# Fitting an antibody around an arginine between two helices

An arginine is an awkward thing to bury. Its charged tip needs polar partners to replace the water it loses, while its hydrocarbon stem suits greasy neighbours. Our target, an HTH cro/C1-type domain-containing protein from Bacteroidales, presents one on a short loop between helices, amid hydrophobic patches and exposed backbone.

Target sequence: MGATNYTTNSDMLTLLALRVKEYRLAARMSQKELAEQSGVSQTTISHFEQGVSRNLTLANFISLLRALGQEQRLAEILPELPMPPMALREIEKLIPKRVRRGKK

Starting antibody Fv: VH: QVQLVQSGAEVKKPGSSVKVSCKASGGFFGNDYISWVRQAPGQGLEYLGEVIPTVDLINYNKKFKGRVTITADKSTSTAYMELSSLRSEDTAVYYCAREVLDDNVPNSFLSYWGQGTMVTVSS VL: DVVMTQSPLSLPVTLGQPASISCRSSQSLLFAPGINLLNWFQQRPGQSPRRLIYKASNRASGVPDRFSGSGSGTDFTLKISRVEAEDVGVYYCMQLLFRPWTFGQGTKLEIK

Co-folded model of the target and the binder:
Amino acid sequence: MGATNYTTNSDMLTLLALRVKEYRLAARMSQKELAEQSGVSQTTISHFEQGVSRNLTLANFISLLRALGQEQRLAEILPELPMPPMALREIEKLIPKRVRRGKK
Amino acid sequence: QVQLVQSGAEVKKPGSSVKVSCKASGGFFGNDYISWVRQAPGQGLEYLGEVIPTVDLINYNKKFKGRVTITADKSTSTAYMELSSLRSEDTAVYYCAREVLDDNVPNSFLSYWGQGTMVTVSS
Amino acid sequence: DVVMTQSPLSLPVTLGQPASISCRSSQSLLFAPGINLLNWFQQRPGQSPRRLIYKASNRASGVPDRFSGSGSGTDFTLKISRVEAEDVGVYYCMQLLFRPWTFGQGTKLEIK
Repeated sequence: MGATNYTTNSDMLTLLALRVKEYRLAARMSQKELAEQSGVSQTTISHFEQGVSRNLTLANFISLLRALGQEQRLAEILPELPMPPMALREIEKLIPKRVRRGKK
Repeated sequence: QVQLVQSGAEVKKPGSSVKVSCKASGGFFGNDYISWVRQAPGQGLEYLGEVIPTVDLINYNKKFKGRVTITADKSTSTAYMELSSLRSEDTAVYYCAREVLDDNVPNSFLSYWGQGTMVTVSS
Repeated sequence: DVVMTQSPLSLPVTLGQPASISCRSSQSLLFAPGINLLNWFQQRPGQSPRRLIYKASNRASGVPDRFSGSGSGTDFTLKISRVEAEDVGVYYCMQLLFRPWTFGQGTKLEIK
């Protein structure tokens, strides 16, 4: 029986909770200090780090990342798609001409 | 220094290993950092590595190329640093340091140092 | 490796006078808004090092208020407002942002 490669959402939330705690400790920040820096309540931070809360809002998570100096990571999660081929710019120029041939 | 007690001085031959222990009186409090620093005679301080026991996060100074192993035993509140393939330039006093964050106080960050362990490497 | 450069390396001071030690980092130590990962340590003769300042400006527990730290980015300063006899020793800055963590060379403070 081979090993499974699947990771559940619960597993990923546990990982994120651990990573928040690791980055906070690397910065030598108490939970109260992270709360002050992020605007996220200490209780919310504590419950998330302990894994007892799975309902941390995206806005709160972003606030934690900013307070931990990890704002750049947000841009890396869903990076800008590659520039579309010249076709996008040309399509905008050509579609009005082609479609508007019927300027009608 | 009453918070950390290190194991005693050691005399070692080149090529052997040494393992220094560091026991935290009162136990670990969750947000503990245990760091290892050495000081060769008449020289400055050199960082070896750190462990954060509650998250099992261990960071090594890569200068030592895997010769340093740092572990912690939470049940005995004891940290260990092992240095292998000893050389004469490893002769130094080895210190452990404990730092403790209190999650409920933003500016409370206690710091304690062990008494130091002299390791002498000679043929 | 990040190089930490202290100035001066030797600092004779008259009792009761101020002292100032500079530490320059080869890279910015700003980890997050308002957080510079730089510590200051004191090592009295024959003793273990002792942390004085963490995160550039926070005085460690039990450290007298005559010690203060300041600076951000690459330039940091430790000040002693009024030097006392027990302040004799070697002072080190240490960065803890980039692996490996590195110390400055040390500044030996002596009473004239």

Binder residues carry HC for the heavy chain or LC for the light chain, and all others belong to the target. Numbering is sequential along each chain. Every structure and binding effect here is a computed estimate that only experiments could confirm. Each round makes substitutions in the template, meaning the best design so far.

## The pocket around target R28

Round 1 tries HC F109→L, and the verdict is a predicted gain. Both side chains rest against R28 from the third heavy-chain loop. With leucine present, HC E99 gains a salt bridge to R28, which already pairs with HC E50, and LC F31 reaches L68. The smaller side chain may let the arginine settle between the acids. This variant becomes the template.

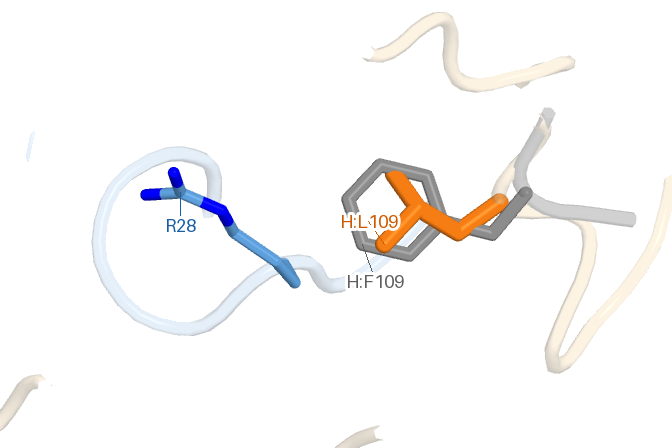
HC F109→L beside target R28, with the old side chain gray, the new one orange and the target blue. In every panel, a dashed line is a polar contact in that particular model; the text follows the consensus of the predictions, so the two can differ.

## The light-chain edge

In round 2, the LC A32→I + LC L37→Q + LC R99→K variant shows essentially unchanged predicted binding, so the template stays. LC I32 trades alanine's contact with L68 for target Q37 and A67. LC Q37 hydrogen-bonds to the backbone of A27, where leucine only made nonpolar contact. Nearby, LC F31 picks up G69 and LC I35 moves from M29 to target Q37. LC position 99 has no lasting contact either way.

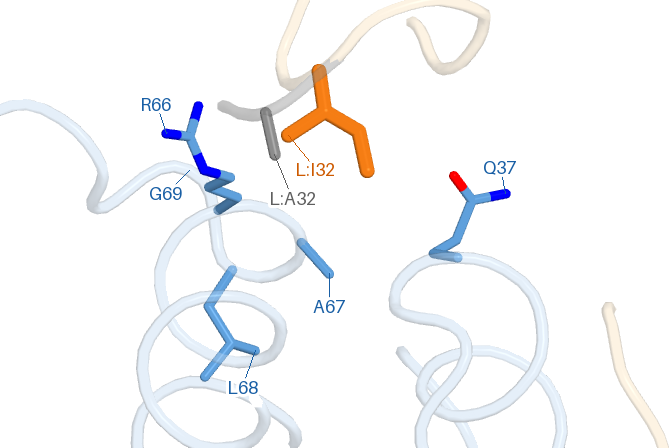
LC A32→I near target Q37, A67 and L68.

Round 3 puts HC S111→N + LC A32→I + LC A60→S in place, and the binder is predicted to underperform the template badly. LC I32 again swaps L68 for target Q37 and A67, while LC I35 loses M29 with no replacement. The other substituted positions have no steady hold on the target, so the contacts hardly explain so large a drop.

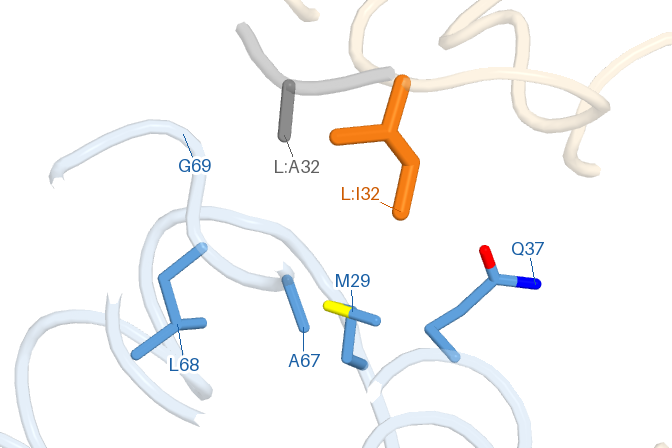
LC A32→I with target M29, Q37, A67 and L68.

With LC A32→I alone, in round 4, the binder is expected to bind less avidly than the template. Isoleucine keeps L68 and adds A67, so touching more of this edge is not enough in itself.

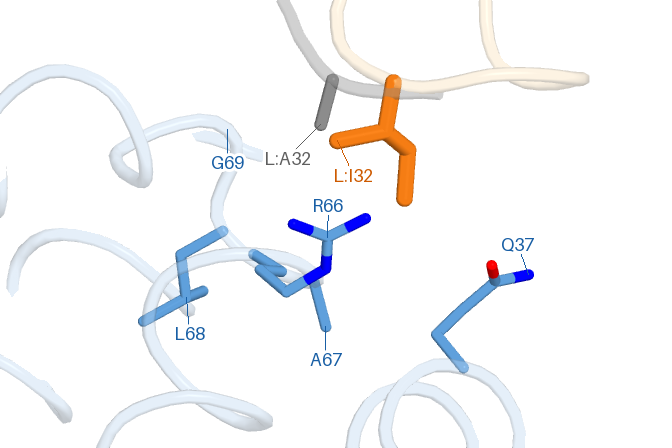
LC A32→I beside target Q37 and the stretch from R66 to G69.

Round 5 tries LC A32→I + LC L37→Q + LC W101→Y, and the verdict is a large predicted loss. The first light-chain loop rearranges its contacts as in round 2. LC W101 grazes R28, and the tyrosine grazes both A26 and R28, a difference that says little about the cause.

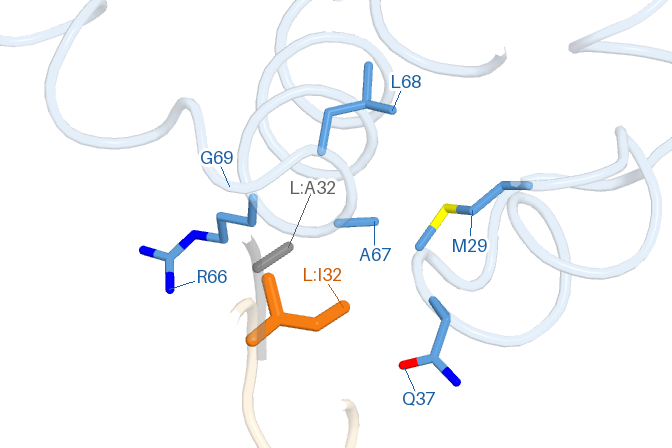
LC A32→I among target M29, Q37, A67 and L68.

## The heavy-chain loops along target L25 to E36

In round 6, the HC Y33→D + HC V105→Q + HC P106→Y variant shows far poorer predicted binding. In the template, HC Y33 lies against L25 and R28 and hydrogen-bonds to the L25 backbone, HC V105 makes a backbone hydrogen bond to S30, and HC P106 meets K32, E33 and E36. The variant cannot be placed reliably on the target. Losing the aromatic ring or the proline's rigidity could each be responsible.

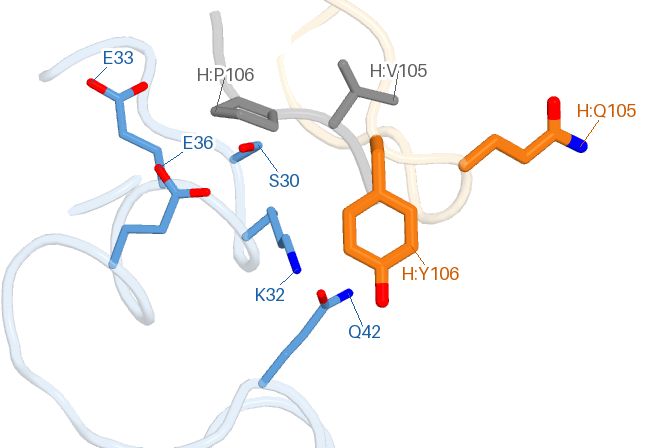
HC P106→Y and HC V105→Q, laid onto the earlier design's pose, near target S30, K32, E33 and E36.

With HC L101→I + HC D102→S + HC L109→Q in place for round 7, the binder falls far short of the template in the prediction. Beforehand, HC L101 covers R28, M29 and S30, HC D102 brushes S30, and HC L109 flanks R28. The new binding geometry is too uncertain to read, though reshaping one leucine and making the other polar plausibly spoils the arginine's greasy surroundings.

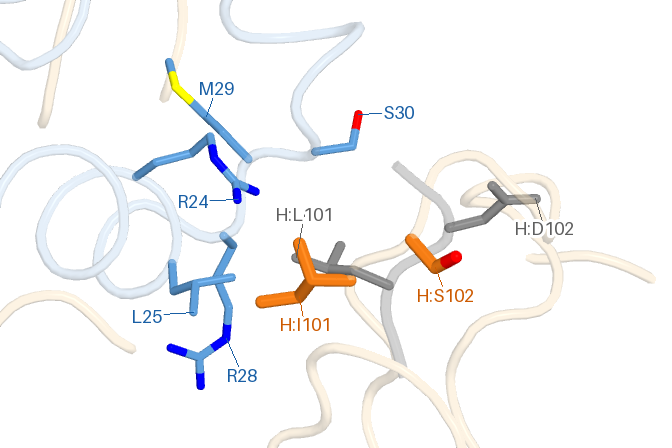
HC L101→I and HC D102→S near target R28, M29 and S30.

## The light-chain rim and the heavy-chain centre

The round 8 binder, with LC A32→I + LC L37→Q + LC A60→S, is expected to bind more avidly than the template, and all three substitutions carry forward. LC I32 leaves L68 for target Q37 and A67, LC Q37 bonds to the A27 backbone, LC F31 gains G69, and LC I35 shifts from M29 to target Q37.

A glutamine amide suits exposed backbone and may offset the isoleucine's cost. Yet rounds 2 and 5 make the same contact changes without benefit, and LC position 60 has no steady contact before or after, so the contacts leave the difference unexplained.

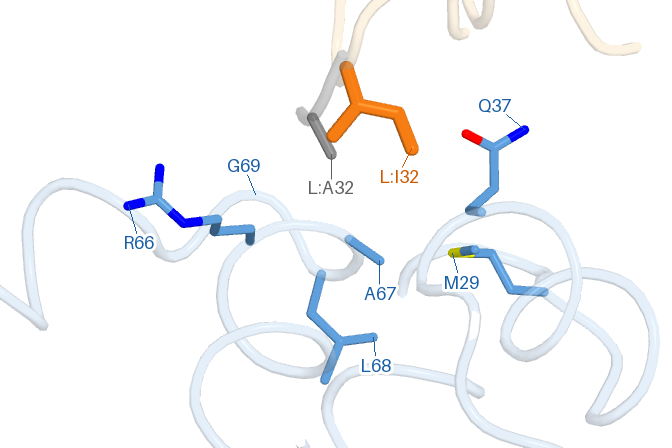
LC A32→I facing target M29, Q37 and R66 through G69.

Round 9 tries HC V55→N + HC L101→F + HC L109→M, and the verdict is a large predicted loss. All three alter hydrophobic contacts: HC V55 with K21, E22 and L25, HC L101 with R28 through S30, and HC L109 with R28. No dependable arrangement of the complex emerges, so crowding around the arginine is only one possibility.

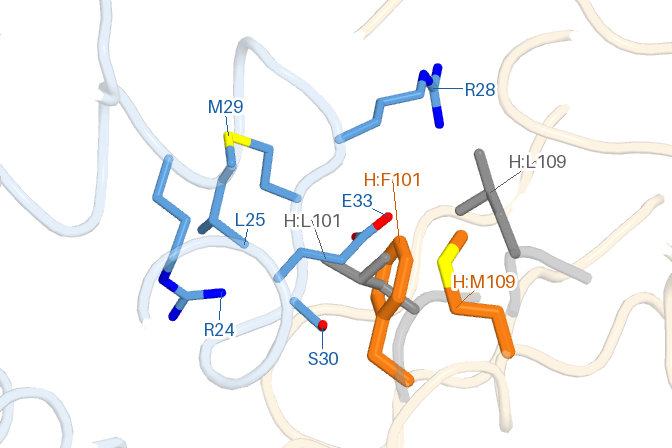
HC L101→F and HC L109→M around target R28, M29 and S30.

In round 10, the LC I32→F variant shows poorer predicted binding. The ring keeps target Q37 and A67 and adds M29, but LC F31 loses G69 and LC I35 loses target Q37. Extra bulk here seems to come at its neighbours' expense.

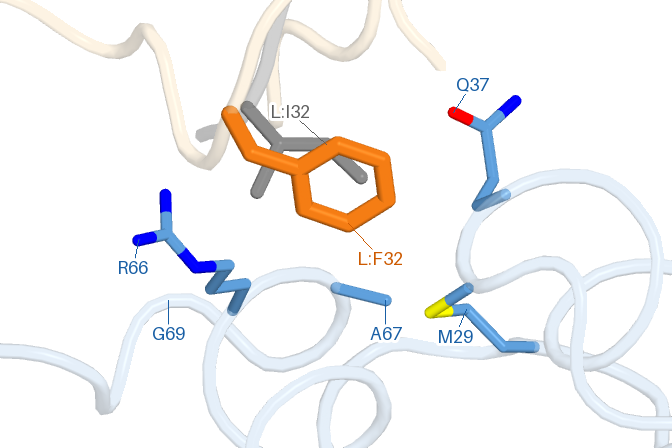
LC I32→F near target M29, Q37 and A67.

Round 11 installs HC L101→V + LC F31→M + LC Q37→E, and the binder is predicted to trail the template by a wide margin. The shorter valine loses R28, as does HC L109, although LC L96 gains it. LC M31 touches M29 in place of A27, L68 and G69. LC E37 loses the A27 hydrogen bond, perhaps because glutamate cannot donate to a backbone carbonyl. HC V105 and HC P106 also let go of S30 and E33, respectively, and no single substitution can take the blame.

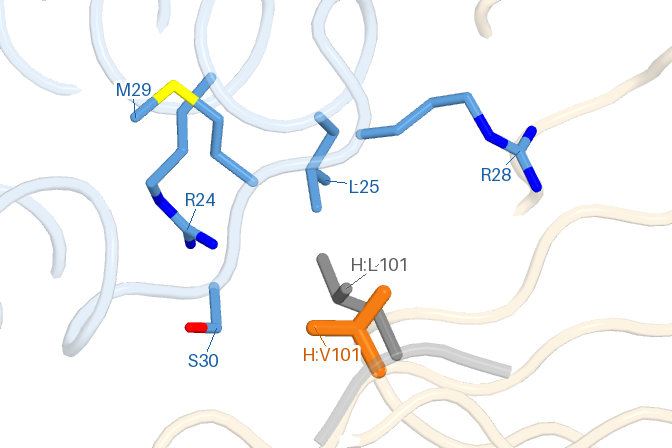
HC L101→V beside target R28, M29 and S30.

With LC F31→L, in round 12, the binder is expected to bind about as avidly as the template, which is retained. Leucine keeps L68 but gives up A27 and G69, suggesting that the ring's extra reach is dispensable.

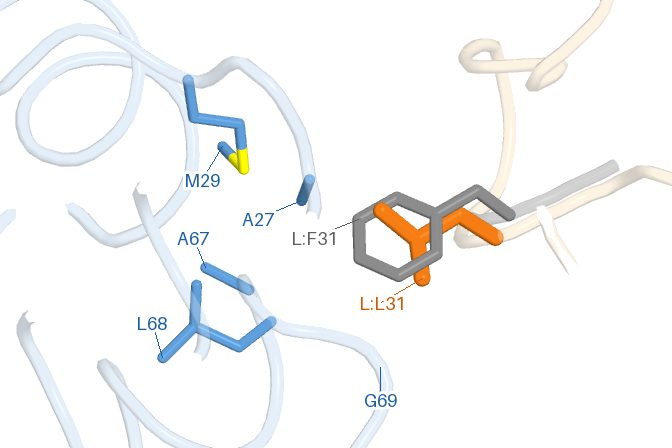
LC F31→L near target A27, L68 and G69.

Round 13 tries HC L101→I alone, and the verdict is a predicted loss. Both isomers touch R28, M29 and S30, so the partners offer no explanation. Isoleucine branches closer to the backbone, which may fit this loop less comfortably.

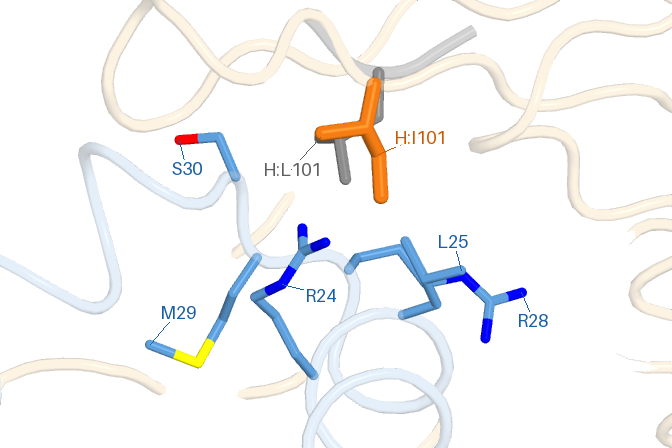
HC L101→I against target R28, M29 and S30.

In round 14, the HC V55→N + LC F31→Y + LC I32→H variant shows poorer predicted binding. LC Y31 gains a hydrogen bond to the L68 backbone while losing G69, and LC H32 adds one to target Q37. HC N55, however, only skims K21 and L25, where valine sat against both and E22. The new bonds may not repay the lost packing and the cost of stripping water from polar groups.

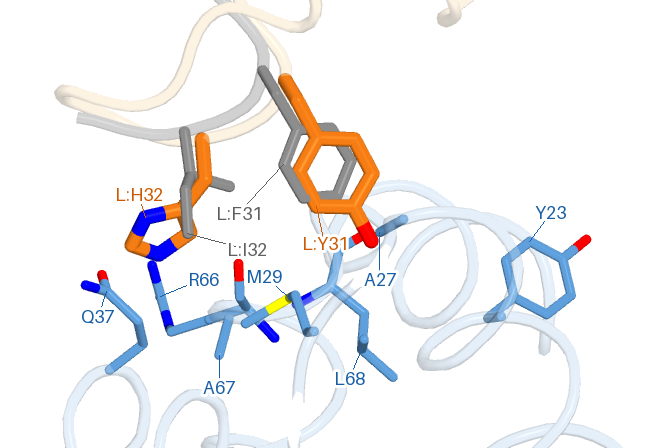
LC F31→Y and LC I32→H near target A27, Q37, A67 and L68.

## Supporting positions and the third heavy-chain loop

With HC P53→L + HC S111→N + LC W101→Y in place for round 15, the binder is predicted to outperform the template, and it takes over that role. Neither heavy-chain position holds the target steadily, before or after. LC W101, which in the outgoing template rests on R28, becomes a tyrosine that only grazes A26 and R28.

These contacts do not explain the gain, which might come from altered loop shape. HC S111→N and LC W101→Y each appeared earlier in a much poorer variant, but the background has changed too, so HC P53→L cannot claim sole credit.

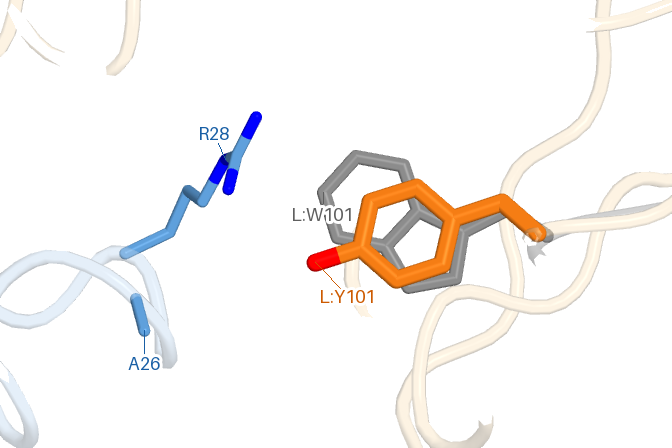
LC W101→Y beside target A26 and R28.

The round 16 binder, with HC L110→E, is expected to bind about as avidly as the template and is not adopted. Neither side chain keeps a target contact, which may be why the charge is tolerated. LC L96 gains a contact with R28 to no evident benefit.

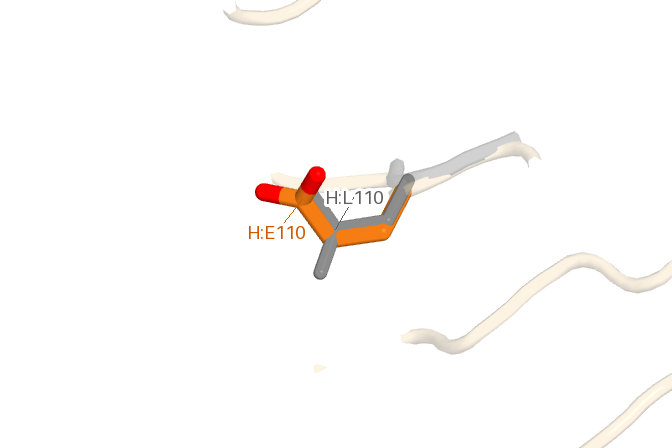
HC L110→E, with no target residue close enough to draw.

Round 17 tries HC D102→S + HC N104→E + LC F31→I, and the verdict is a large predicted loss. HC position 102 loses its light touch on S30, and HC position 104 its hydrogen bond to Q42. Backbone hydrogen bonds from HC D103 to K32 and Q42 and from HC V105 to S30 also vanish, suggesting that the loop has come unseated.

LC I31 leaves A27 and L68 for M29 and a backbone hydrogen bond to target Q37. LC L96 gains R28 and LC Y101 bonds to the A26 backbone, but LC R99 now sits near R28, where like charges may repel.

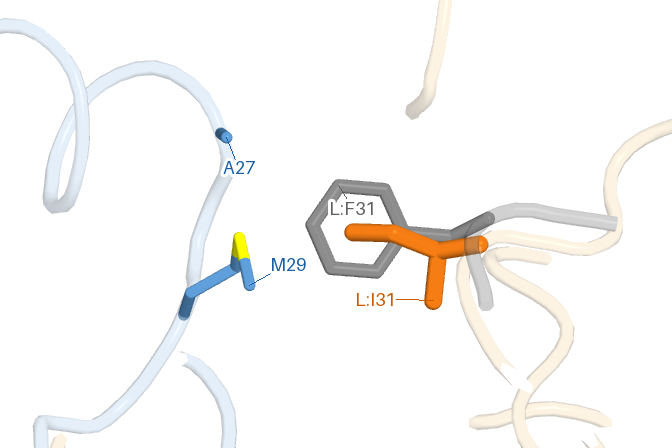
LC F31→I near target A27 and M29, with the old binder laid onto the new pose.

## The whole interface

The best design is the one from round 15, predicted to bind far better than the start. It carries HC P53→L + HC F109→L + HC S111→N + LC A32→I + LC L37→Q + LC A60→S + LC W101→Y, and its interface is modelled with confidence.

Final sequence: VH: QVQLVQSGAEVKKPGSSVKVSCKASGGFFGNDYISWVRQAPGQGLEYLGEVILTVDLINYNKKFKGRVTITADKSTSTAYMELSSLRSEDTAVYYCAREVLDDNVPNSLLNYWGQGTMVTVSS VL: DVVMTQSPLSLPVTLGQPASISCRSSQSLLFIPGINQLNWFQQRPGQSPRRLIYKASNRSSGVPDRFSGSGSGTDFTLKISRVEAEDVGVYYCMQLLFRPYTFGQGTKLEIK

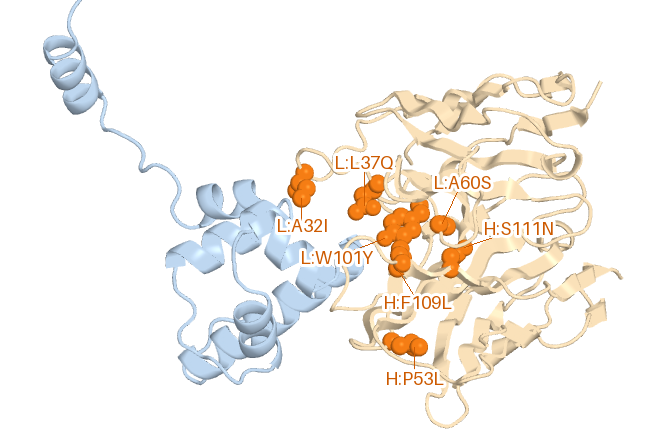
The final complex, with the target pale blue, the binder pale orange and the side chains that differ from the start as orange spheres.

The predictions favor a binder that serves both halves of R28. The acids HC E50 and HC E99 pair with its charge, while the aromatic HC Y33 and the leucines HC L101 and HC L109 enclose it. Shape matters, since leucine beats isoleucine at HC 101 and phenylalanine at HC 109. Next door, the hydrophobic HC I52 and HC V55 cover L25.

Around that centre, the favored design relies on well-placed polar groups. HC D103 pairs with R24 and grips the Q31 and K32 backbone, HC N104 bonds to Q42, LC Q37 bonds to the A27 backbone, and LC K55 engages the R28 backbone and E33. At the rim, either phenylalanine or leucine serves at LC 31, while isoleucine at LC 32 is favored only as part of a combination.

The predictions discourage phenylalanine at LC 32, along with combinations that make the heavy chain's hydrophobic contacts polar or break its third loop's backbone hydrogen bonds.